# Fitting an antibody to a HicB-like antitoxin

How does an antibody grip a surface where carboxylates lie among hydrophobic side chains? Burying nonpolar surface is favorable, but stripping water from a charge or a backbone amide is costly unless a new partner replaces it. This is the problem posed by our target, a HicB-like antitoxin domain-containing protein from the TACK group of archaea.

Target sequence: MALRVGVIMHRDGDWYVAIDPITGVASQGKSIDEALRNFQEAFELWFENAESWERERAVKGEPVATMVVEIKI

Starting antibody Fv: VH: EVQLVESGGGLIQPGGSLRLSCAASGLFLRLQYMHWVRQAPGKGLEWVSVLRNDGRTYYADSVKGRFTISRNNSKNTLYLQMNSLRAEDTAIYYCARQYSRGRLSWGQGTLVTVSS VL: DIQMTQSPSSVSASVGDRVTITCRASQGISNFLAWYQQKPGKAPQLLIYAASTLESGVPPRFSGSGSGTDFTLTITSLQPEDFASYYCQQGYGSPPLTFGGGTKVEIK

Computed backbone of the complex, before any changes:
Amino acid sequence: MALRVGVIMHRDGDWYVAIDPITGVASQGKSIDEALRNFQEAFELWFENAESWERERAVKGEPVATMVVEIKI
Amino acid sequence: EVQLVESGGGLIQPGGSLRLSCAASGLFLRLQYMHWVRQAPGKGLEWVSVLRNDGRTYYADSVKGRFTISRNNSKNTLYLQMNSLRAEDTAIYYCARQYSRGRLSWGQGTLVTVSS
Amino acid sequence: DIQMTQSPSSVSASVGDRVTITCRASQGISNFLAWYQQKPGKAPQLLIYAASTLESGVPPRFSGSGSGTDFTLTITSLQPEDFASYYCQQGYGSPPLTFGGGTKVEIK
Repeated sequence: MALRVGVIMHRDGDWYVAIDPITGVASQGKSIDEALRNFQEAFELWFENAESWERERAVKGEPVATMVVEIKI
Repeated sequence: EVQLVESGGGLIQPGGSLRLSCAASGLFLRLQYMHWVRQAPGKGLEWVSVLRNDGRTYYADSVKGRFTISRNNSKNTLYLQMNSLRAEDTAIYYCARQYSRGRLSWGQGTLVTVSS
Repeated sequence: DIQMTQSPSSVSASVGDRVTITCRASQGISNFLAWYQQKPGKAPQLLIYAASTLESGVPPRFSGSGSGTDFTLTITSLQPEDFASYYCQQGYGSPPLTFGGGTKVEIK
């Protein structure tokens, strides 16, 4: 069964960082594709080691969208 | 490319203290499950400790209360503080990054010798 | 803790031989089993993970099999660079990670 996970992507220097805000799982790569592949790997590692309440929270969450919003400051 | 480079090993007397470092490049250590694994001369591999990305730590029974794993995120460096050292702690100490299915990627190791 | 029993402890073999190394876990570990090669004075290098998946760049003469408690590493045609020590490692669930006792593959 495949789990759907919402991922936020941002740059940190030359790196792309992918984060799931529900679980706090994050990973990095030199490209968006690499960061997402590494994120999948990191999420699998986290899931293998998570307690059942942590797994339930991850499964229960339903991703809808991620967006970039401009804030005037 | 990920690189892990251990340092801080050396000769120390029993009861002494030593801090090992593992400098990382090519990854953010704060995002990883990082391990120390040791190998006594001519012997097999022995897991020592893990620091998970959420800050949880676990230790082998043989080192609990004596060793502390930690990291400095701004320096991207993992540490192993070793106190009350014993002859049986003599080993090459490797830092290692864990991937899914429990597999590890290893640094080069640093030698710790505990001897009178 | 999950104990890993690895055998044999050493193998004396010739180039071209088939070498089989086994690893048994004290309880089920699914396919969370890795194999490492270690040459003298060097860090271990990953060969196989998830029991049977070859790490990138590993020659196809290496293969892994098994699930649950019984696992095997096979080298189908031993090459000069394969004389080394080999370790299995489980990574199932909670720490600690544990290793087999190792197998030294030596030239006959």

All structures and binding outcomes here are computed predictions, not measurements. Each mutant is compared with the parent, the best design so far. Residues are numbered sequentially along each chain, not by an antibody convention.

## Heavy-chain Arg52Tyr + Ser100Ile

With Arg52Tyr + Ser100Ile included, the antibody is predicted to underperform the parent. CDR-H2 trades a positive charge for an aromatic ring, and CDR-H3 gains a branched hydrophobe. Neither design docks convincingly, so contacts cannot explain the difference.

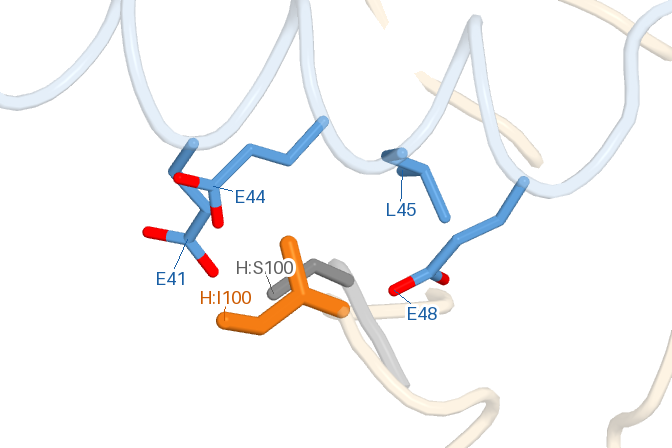
Heavy-chain Ser100Ile, with the old side chain gray, the new one orange, and target Glu41, Glu44, Leu45 and Glu48 blue. These views use one predicted model apiece and draw its polar contacts as dashes; the text counts only contacts that most of the models share.

## Heavy-chain Leu31Phe + Gln98Leu

The predicted effect of Leu31Phe + Gln98Leu on binding is strongly favorable. A defined complex appears: Phe31 in CDR-H1 lies against target strand residues Val17, Ala26 and Ser27, while Leu98 in CDR-H3 meets Leu45 on a target helix. Nonpolar burial probably anchors the antibody, though the two contributions cannot be separated. This mutant becomes the parent.

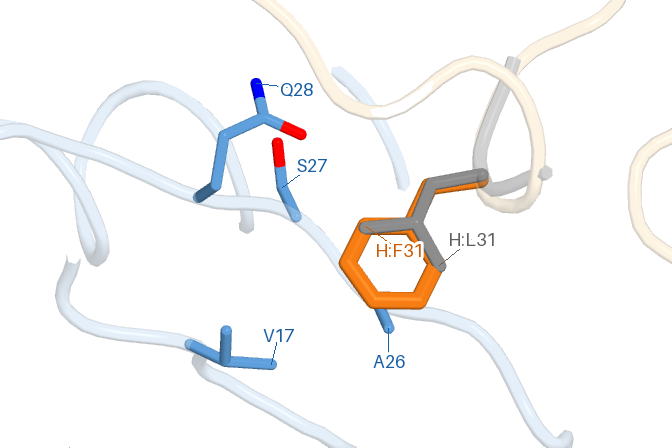
Heavy-chain Leu31Phe with target Val17, Ala26, Ser27 and Gln28.

## Heavy-chain Asp54Asn + light-chain Gly93Arg

Next comes Asp54Asn + Gly93Arg: predicted binding worsens sharply. In the parent, heavy-chain Asp54 sits near the like-charged target Glu54, and light-chain Gly93 grazes target Glu48 and Asn49. Removing an acid and adding a base looks electrostatically sensible, yet the mutant has no reliable placement. The old contacts do not say why.

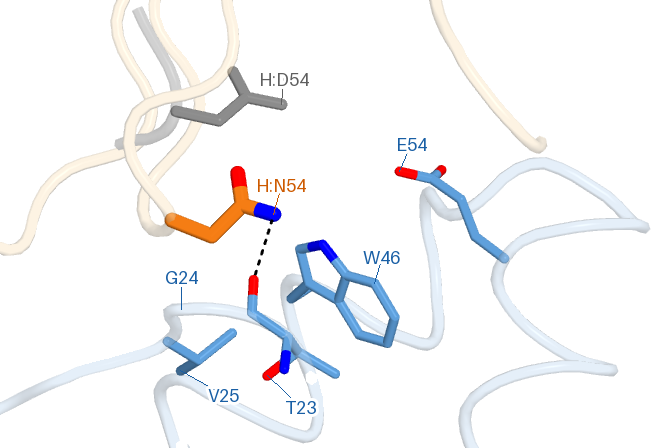
Heavy-chain Asp54Asn with target Thr23, Gly24, Val25, Trp46 and Glu54.

## Heavy-chain Phe28Leu + Phe31Pro + Arg52Gly

Carrying these mutations, the antibody is expected to bind less well than the parent. Its Leu28 keeps target Trp15 and Gln28 but loses Asp12 and Val17. Heavy-chain Pro31 reaches only target Ser27, and Arg52Gly removes a hydrogen bond to target Asn49. The antibody shifts, bringing its Arg30 onto the strands while CDR-H3 releases target Glu41. The gains apparently do not cover the losses.

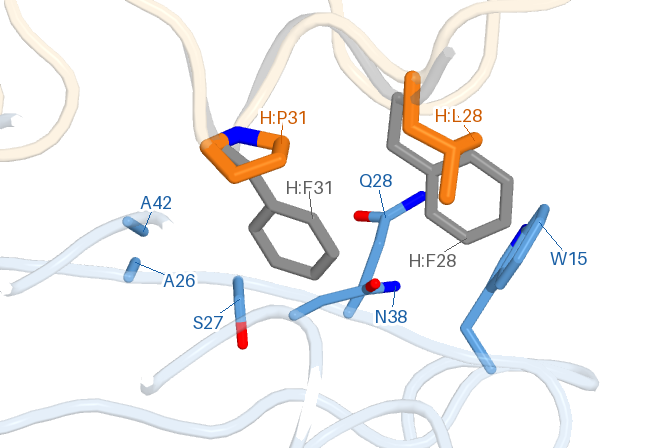
Heavy-chain Phe28Leu + Phe31Pro with target Trp15, Ser27 and Gln28, the parent laid onto the new pose.

## Heavy-chain Gly26Arg + Tyr33Leu + Asn53Asp

The computed effect of this trio on binding is strongly unfavorable, and no clear binding mode remains. The parent's Tyr33 rests on target Leu45 and Asn49, while its Gly26 and Asn53 only brush the strands. Losing the ring may matter, as may placing new charges beside the strands.

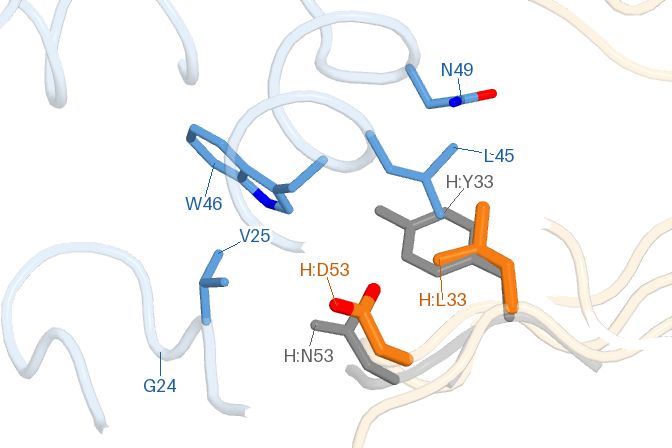
Heavy-chain Tyr33Leu + Asn53Asp with target Gly24, Val25, Leu45 and Asn49.

## Heavy-chain Phe31Lys + Leu98Pro + Tyr99Arg

Now take Phe31Lys + Leu98Pro + Tyr99Arg: modelled binding falls steeply, and the docking becomes uncertain. Lysine puts a charge where the ring covered target Val17, Ala26 and Ser27. Proline replaces the leucine on target Leu45 and restricts the loop backbone, while arginine replaces the tyrosine against target Glu41. Lost hydrophobic packing is a likely cause.

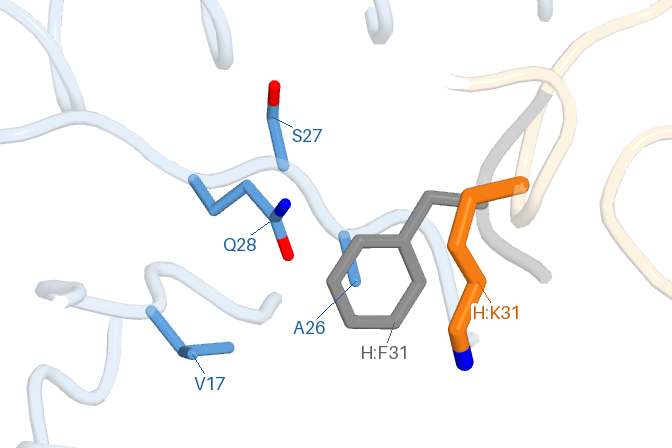
Heavy-chain Phe31Lys with target Val17, Ala26, Ser27 and Gln28.

## Heavy-chain Ser100Glu + Arg101Lys + light-chain Gly93Leu

With these mutations, the antibody is predicted to fall far behind the parent, and it finds no dependable orientation. The parent's heavy-chain Ser100 lies against target Glu41, Glu44 and Leu45, so a glutamate there plausibly meets repulsion. Heavy-chain Arg101 bonds to target Glu48 through its backbone, and light-chain Gly93 makes little contact, so their replacements are harder to interpret.

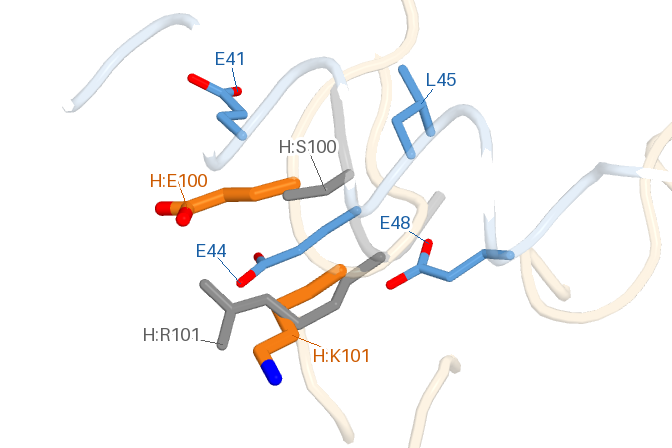
Heavy-chain Ser100Glu + Arg101Lys with target Glu41, Glu44, Leu45 and Glu48.

## Heavy-chain Phe28Leu + Ser100Leu + light-chain Phe32Lys

The predicted effect of this combination on binding is favorable. Heavy-chain Leu100 gives up a backbone hydrogen bond to target Glu41 but lies along Glu44, Leu45 and Glu48, whose aliphatic carbons probably suit it. Light-chain Lys32 keeps contact with target Glu48 and adds a hydrogen bond to its backbone. Heavy-chain Leu28 retains only target Trp15.

As the antibody repositions, its Arg30 bonds to target Gln28, and its Arg52 leaves target Asn49 for a salt bridge with Glu54. Heavy-chain Arg97 and Tyr99 release target Glu41. All three mutations are carried forward.

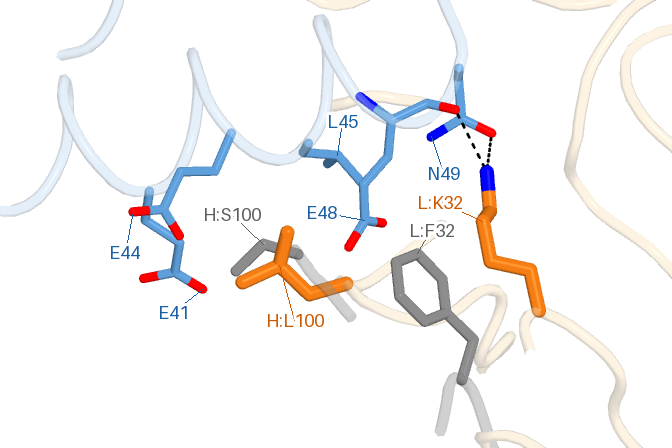
Heavy-chain Ser100Leu + light-chain Phe32Lys with target Glu41, Glu44, Leu45 and Glu48.

## Heavy-chain Asp54Asn + light-chain Gly93Arg + Pro96Ser

Consider Asp54Asn + Gly93Arg + Pro96Ser: predicted binding improves. Heavy-chain Asn54 stays against target Gly24, Val25 and Trp46, switches its hydrogen bond from Trp46 to the Thr23 backbone, and presumably relieves repulsion from target Glu54. Light-chain Arg93 leans on target Arg55 despite their like charges. Light-chain Ser96 makes no lasting contact, but its neighbors Ser94 and Pro95 now engage target Asn49 and Glu51, respectively.

The first two mutations fared badly earlier, so the changed parent or Pro96Ser may make the difference. This mutant becomes the parent.

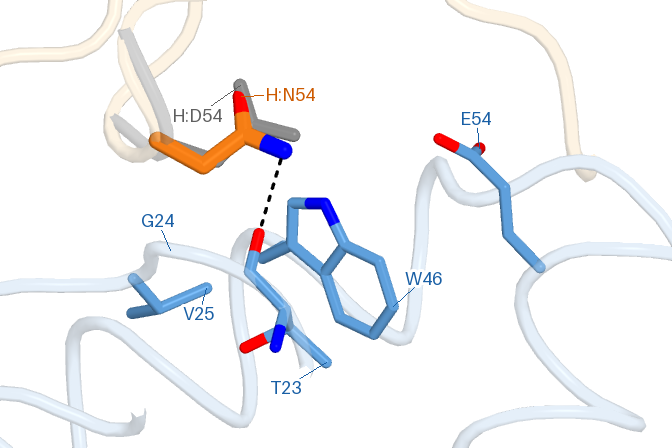
Heavy-chain Asp54Asn with target Thr23, Gly24, Val25, Trp46 and Glu54.

## Heavy-chain Tyr33Asn + Leu98Phe + Leu100Met

With this set included, the antibody is expected to bind far less well than the parent, and it cannot be placed with confidence. All three original side chains touch target Leu45. Making one small and polar while reshaping the others probably disrupts that nonpolar cluster.

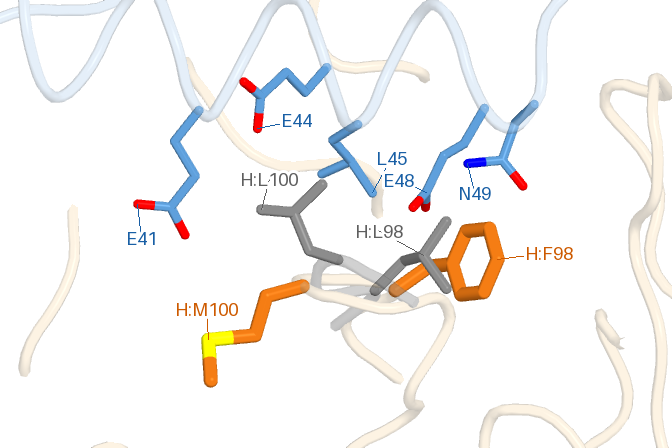
Heavy-chain Leu98Phe + Leu100Met with target Glu44, Leu45 and Glu48, the mutant laid onto the parent's pose.

## Heavy-chain Arg30His + Arg52Ser

The modelled effect of Arg30His + Arg52Ser on binding is unfavorable. Heavy-chain Arg30 pairs with target Asp12 and hydrogen-bonds to Gln28, whereas histidine only skims Gln28. Heavy-chain Arg52 pairs with target Glu54, whereas serine just grazes target Trp46. The shorter side chains seem to lack the reach and charge these acids favor.

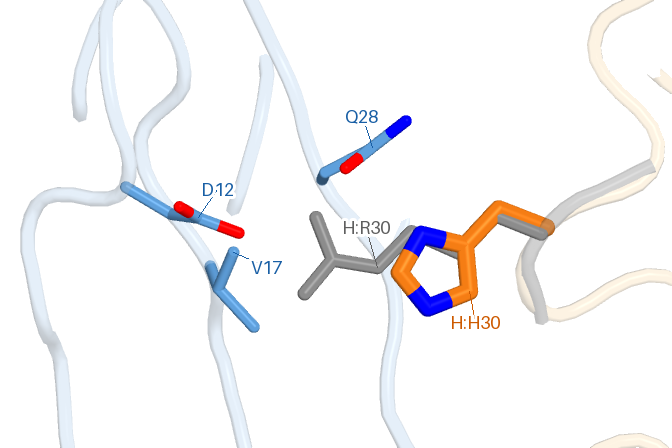
Heavy-chain Arg30His with target Asp12, Val17 and Gln28.

## Heavy-chain Tyr33Val + Arg56Asn + Leu98Tyr

Turning to Tyr33Val + Arg56Asn + Leu98Tyr, computed binding worsens greatly. Heavy-chain Val33 and Tyr98 still meet target Leu45, and the tyrosine even hydrogen-bonds to target Glu48. Heavy-chain position 56 remains peripheral. However, CDR-H1 loses its hold on target Asp12, Trp15 and Gln28, suggesting that repacking at the helix costs contacts on the strands.

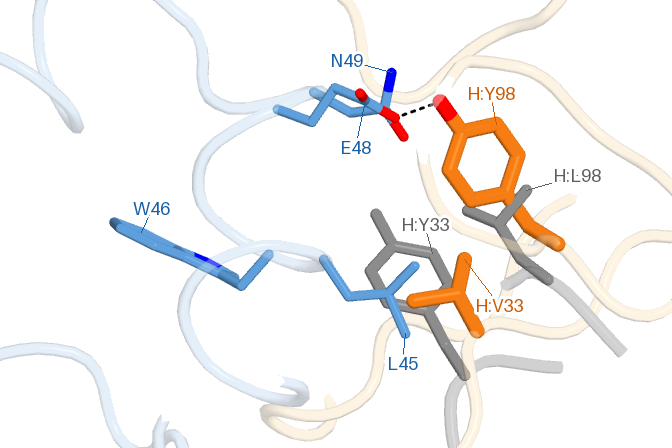
Heavy-chain Tyr33Val + Leu98Tyr with target Leu45, Trp46, Glu48 and Asn49.

## Heavy-chain Asn54Tyr + Tyr58Trp

Bearing Asn54Tyr + Tyr58Trp, the antibody is predicted to trail the parent by a wide margin, with no well-defined complex. The parent's Asn54 fits against target Gly24, Val25 and Trp46 and bonds to the Thr23 backbone, a niche that may be too tight for tyrosine. Heavy-chain Tyr58 hardly reaches the target, but a bulkier tryptophan could also interfere.

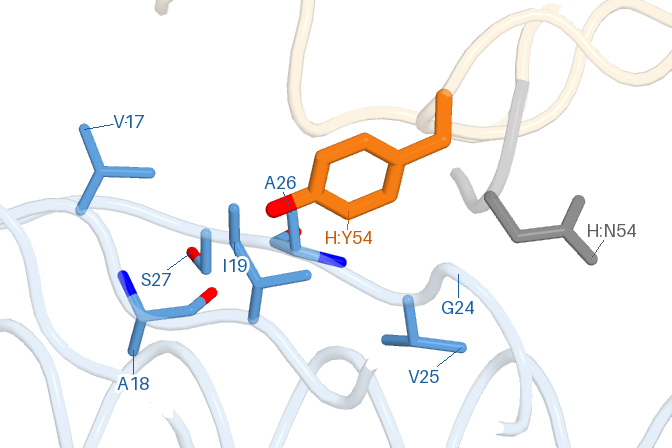
Heavy-chain Asn54Tyr with target Ile19, Gly24, Val25 and Ala26, the mutant laid onto the parent's pose.

## Heavy-chain Phe31Tyr + Asn53Val + Leu100Phe

The predicted effect of these mutations on binding is strongly unfavorable, and the docking is unresolved. Valine lacks the amide of heavy-chain Asn53, which hydrogen-bonds to the backbone of target Ala42. The other changes add a hydroxyl against the strands and bulk against the helix. Any of them could be responsible.

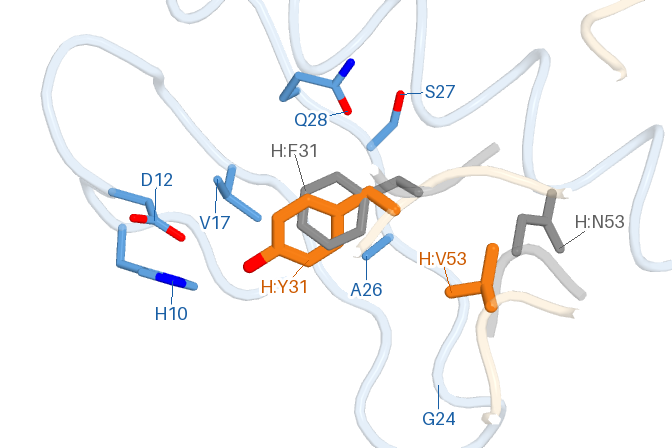
Heavy-chain Phe31Tyr + Asn53Val with target Val17, Gly24, Ala26 and Gln28.

## Heavy-chain Leu28Phe + Asn53Ala

For Leu28Phe + Asn53Ala, modelled binding drops sharply, leaving no trustworthy placement. Phenylalanine was accommodated beside target Trp15 in an earlier parent. Suspicion therefore falls on removing the asparagine that bonds to target Ala42, although that change is not tested alone.

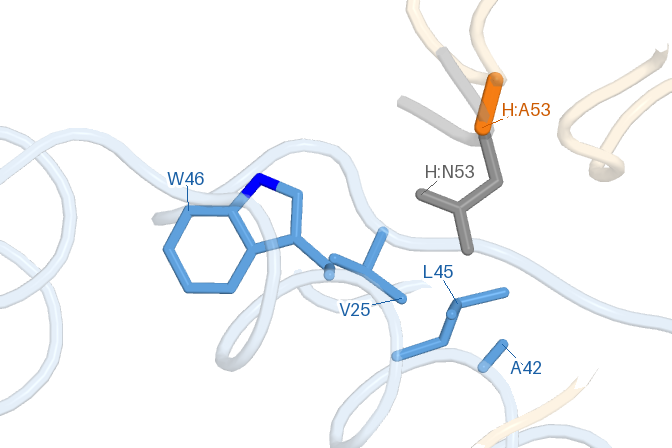
Heavy-chain Asn53Ala with target Val25, Ala42, Leu45 and Trp46.

## Heavy-chain Leu28Thr + Tyr58Leu

With Leu28Thr + Tyr58Leu included, the antibody is predicted to outbind the parent. Heavy-chain Thr28 only brushes target Trp15 and Gln28, where leucine packed against the tryptophan. Heavy-chain Leu58 loses the tyrosine's faint contact with target Glu51 and Glu54. These contacts do not explain the gain. Both mutations are kept.

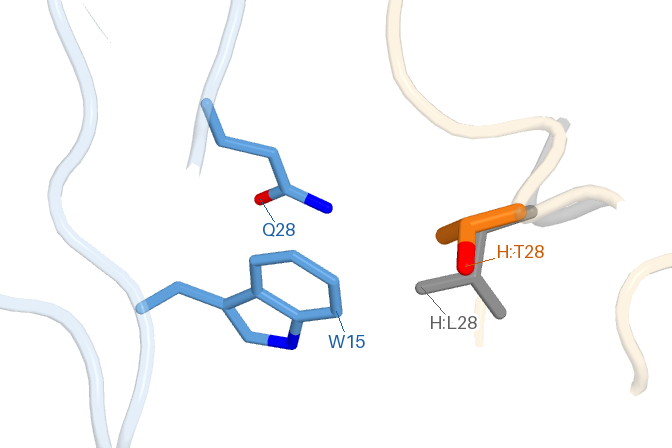
Heavy-chain Leu28Thr with target Trp15 and Gln28.

## Heavy-chain Tyr33Trp + Gly102Leu + light-chain Arg93Ser

The computed effect of this set on binding is strongly unfavorable. Heavy-chain Trp33 reaches target Trp46 as well as Leu45, heavy-chain Leu102 stays marginal, and light-chain Ser93 loses target Arg55. Heavy-chain Arg56 gains a salt bridge with target Glu54, but heavy-chain Asn53 loses its backbone pairing with target Ala26, and heavy-chain Leu100 leaves target Glu41. The added bulk may push these neighbors out of place.

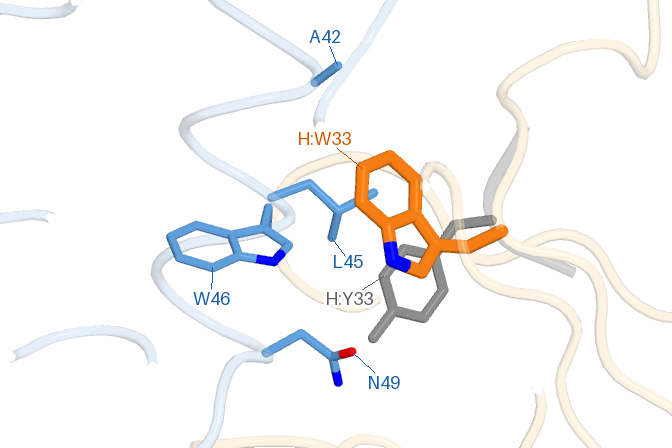
Heavy-chain Tyr33Trp with target Ala42, Leu45, Trp46 and Asn49.

## The resulting design

The best design carries heavy-chain Phe28Thr + Leu31Phe + Asp54Asn + Tyr58Leu + Gln98Leu + Ser100Leu and light-chain Phe32Lys + Gly93Arg + Pro96Ser. Its interface is confidently modelled, and it is predicted to bind far better than the starting antibody.

Final sequence: VH: EVQLVESGGGLIQPGGSLRLSCAASGLTLRFQYMHWVRQAPGKGLEWVSVLRNNGRTLYADSVKGRFTISRNNSKNTLYLQMNSLRAEDTAIYYCARLYLRGRLSWGQGTLVTVSS VL: DIQMTQSPSSVSASVGDRVTITCRASQGISNKLAWYQQKPGKAPQLLIYAASTLESGVPPRFSGSGSGTDFTLTITSLQPEDFASYYCQQGYRSPSLTFGGGTKVEIK

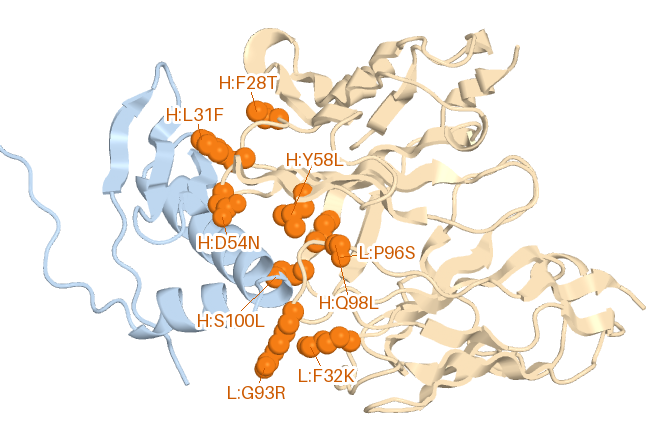
The final complex, with the target pale blue, the antibody pale orange, and side chains that differ from the start as orange spheres.

## What this target wants from a binder

The predictions favor a hydrophobic core from the heavy chain: Phe31 on the target strands around Val17 and Ala26, with Tyr33, Leu98 and Leu100 gathered around target Leu45. Beside it, they favor small neutral amides, heavy-chain Asn53 and Asn54, bonding to the target backbone at Thr23, Ala26 and Ala42. Long cationic side chains, heavy-chain Arg30 and Arg52, pair with target Asp12 and Glu54. CDR-L3 adds contacts at target Asn49, Glu51 and Arg55, while heavy-chain positions 28 and 58 need no aromatic ring.

The predictions disfavor mutants that put charge or proline into the core, enlarge its side chains, or replace those asparagines and arginines. Because the mutations come in groups, each preference is an inference, and it may change with the parent.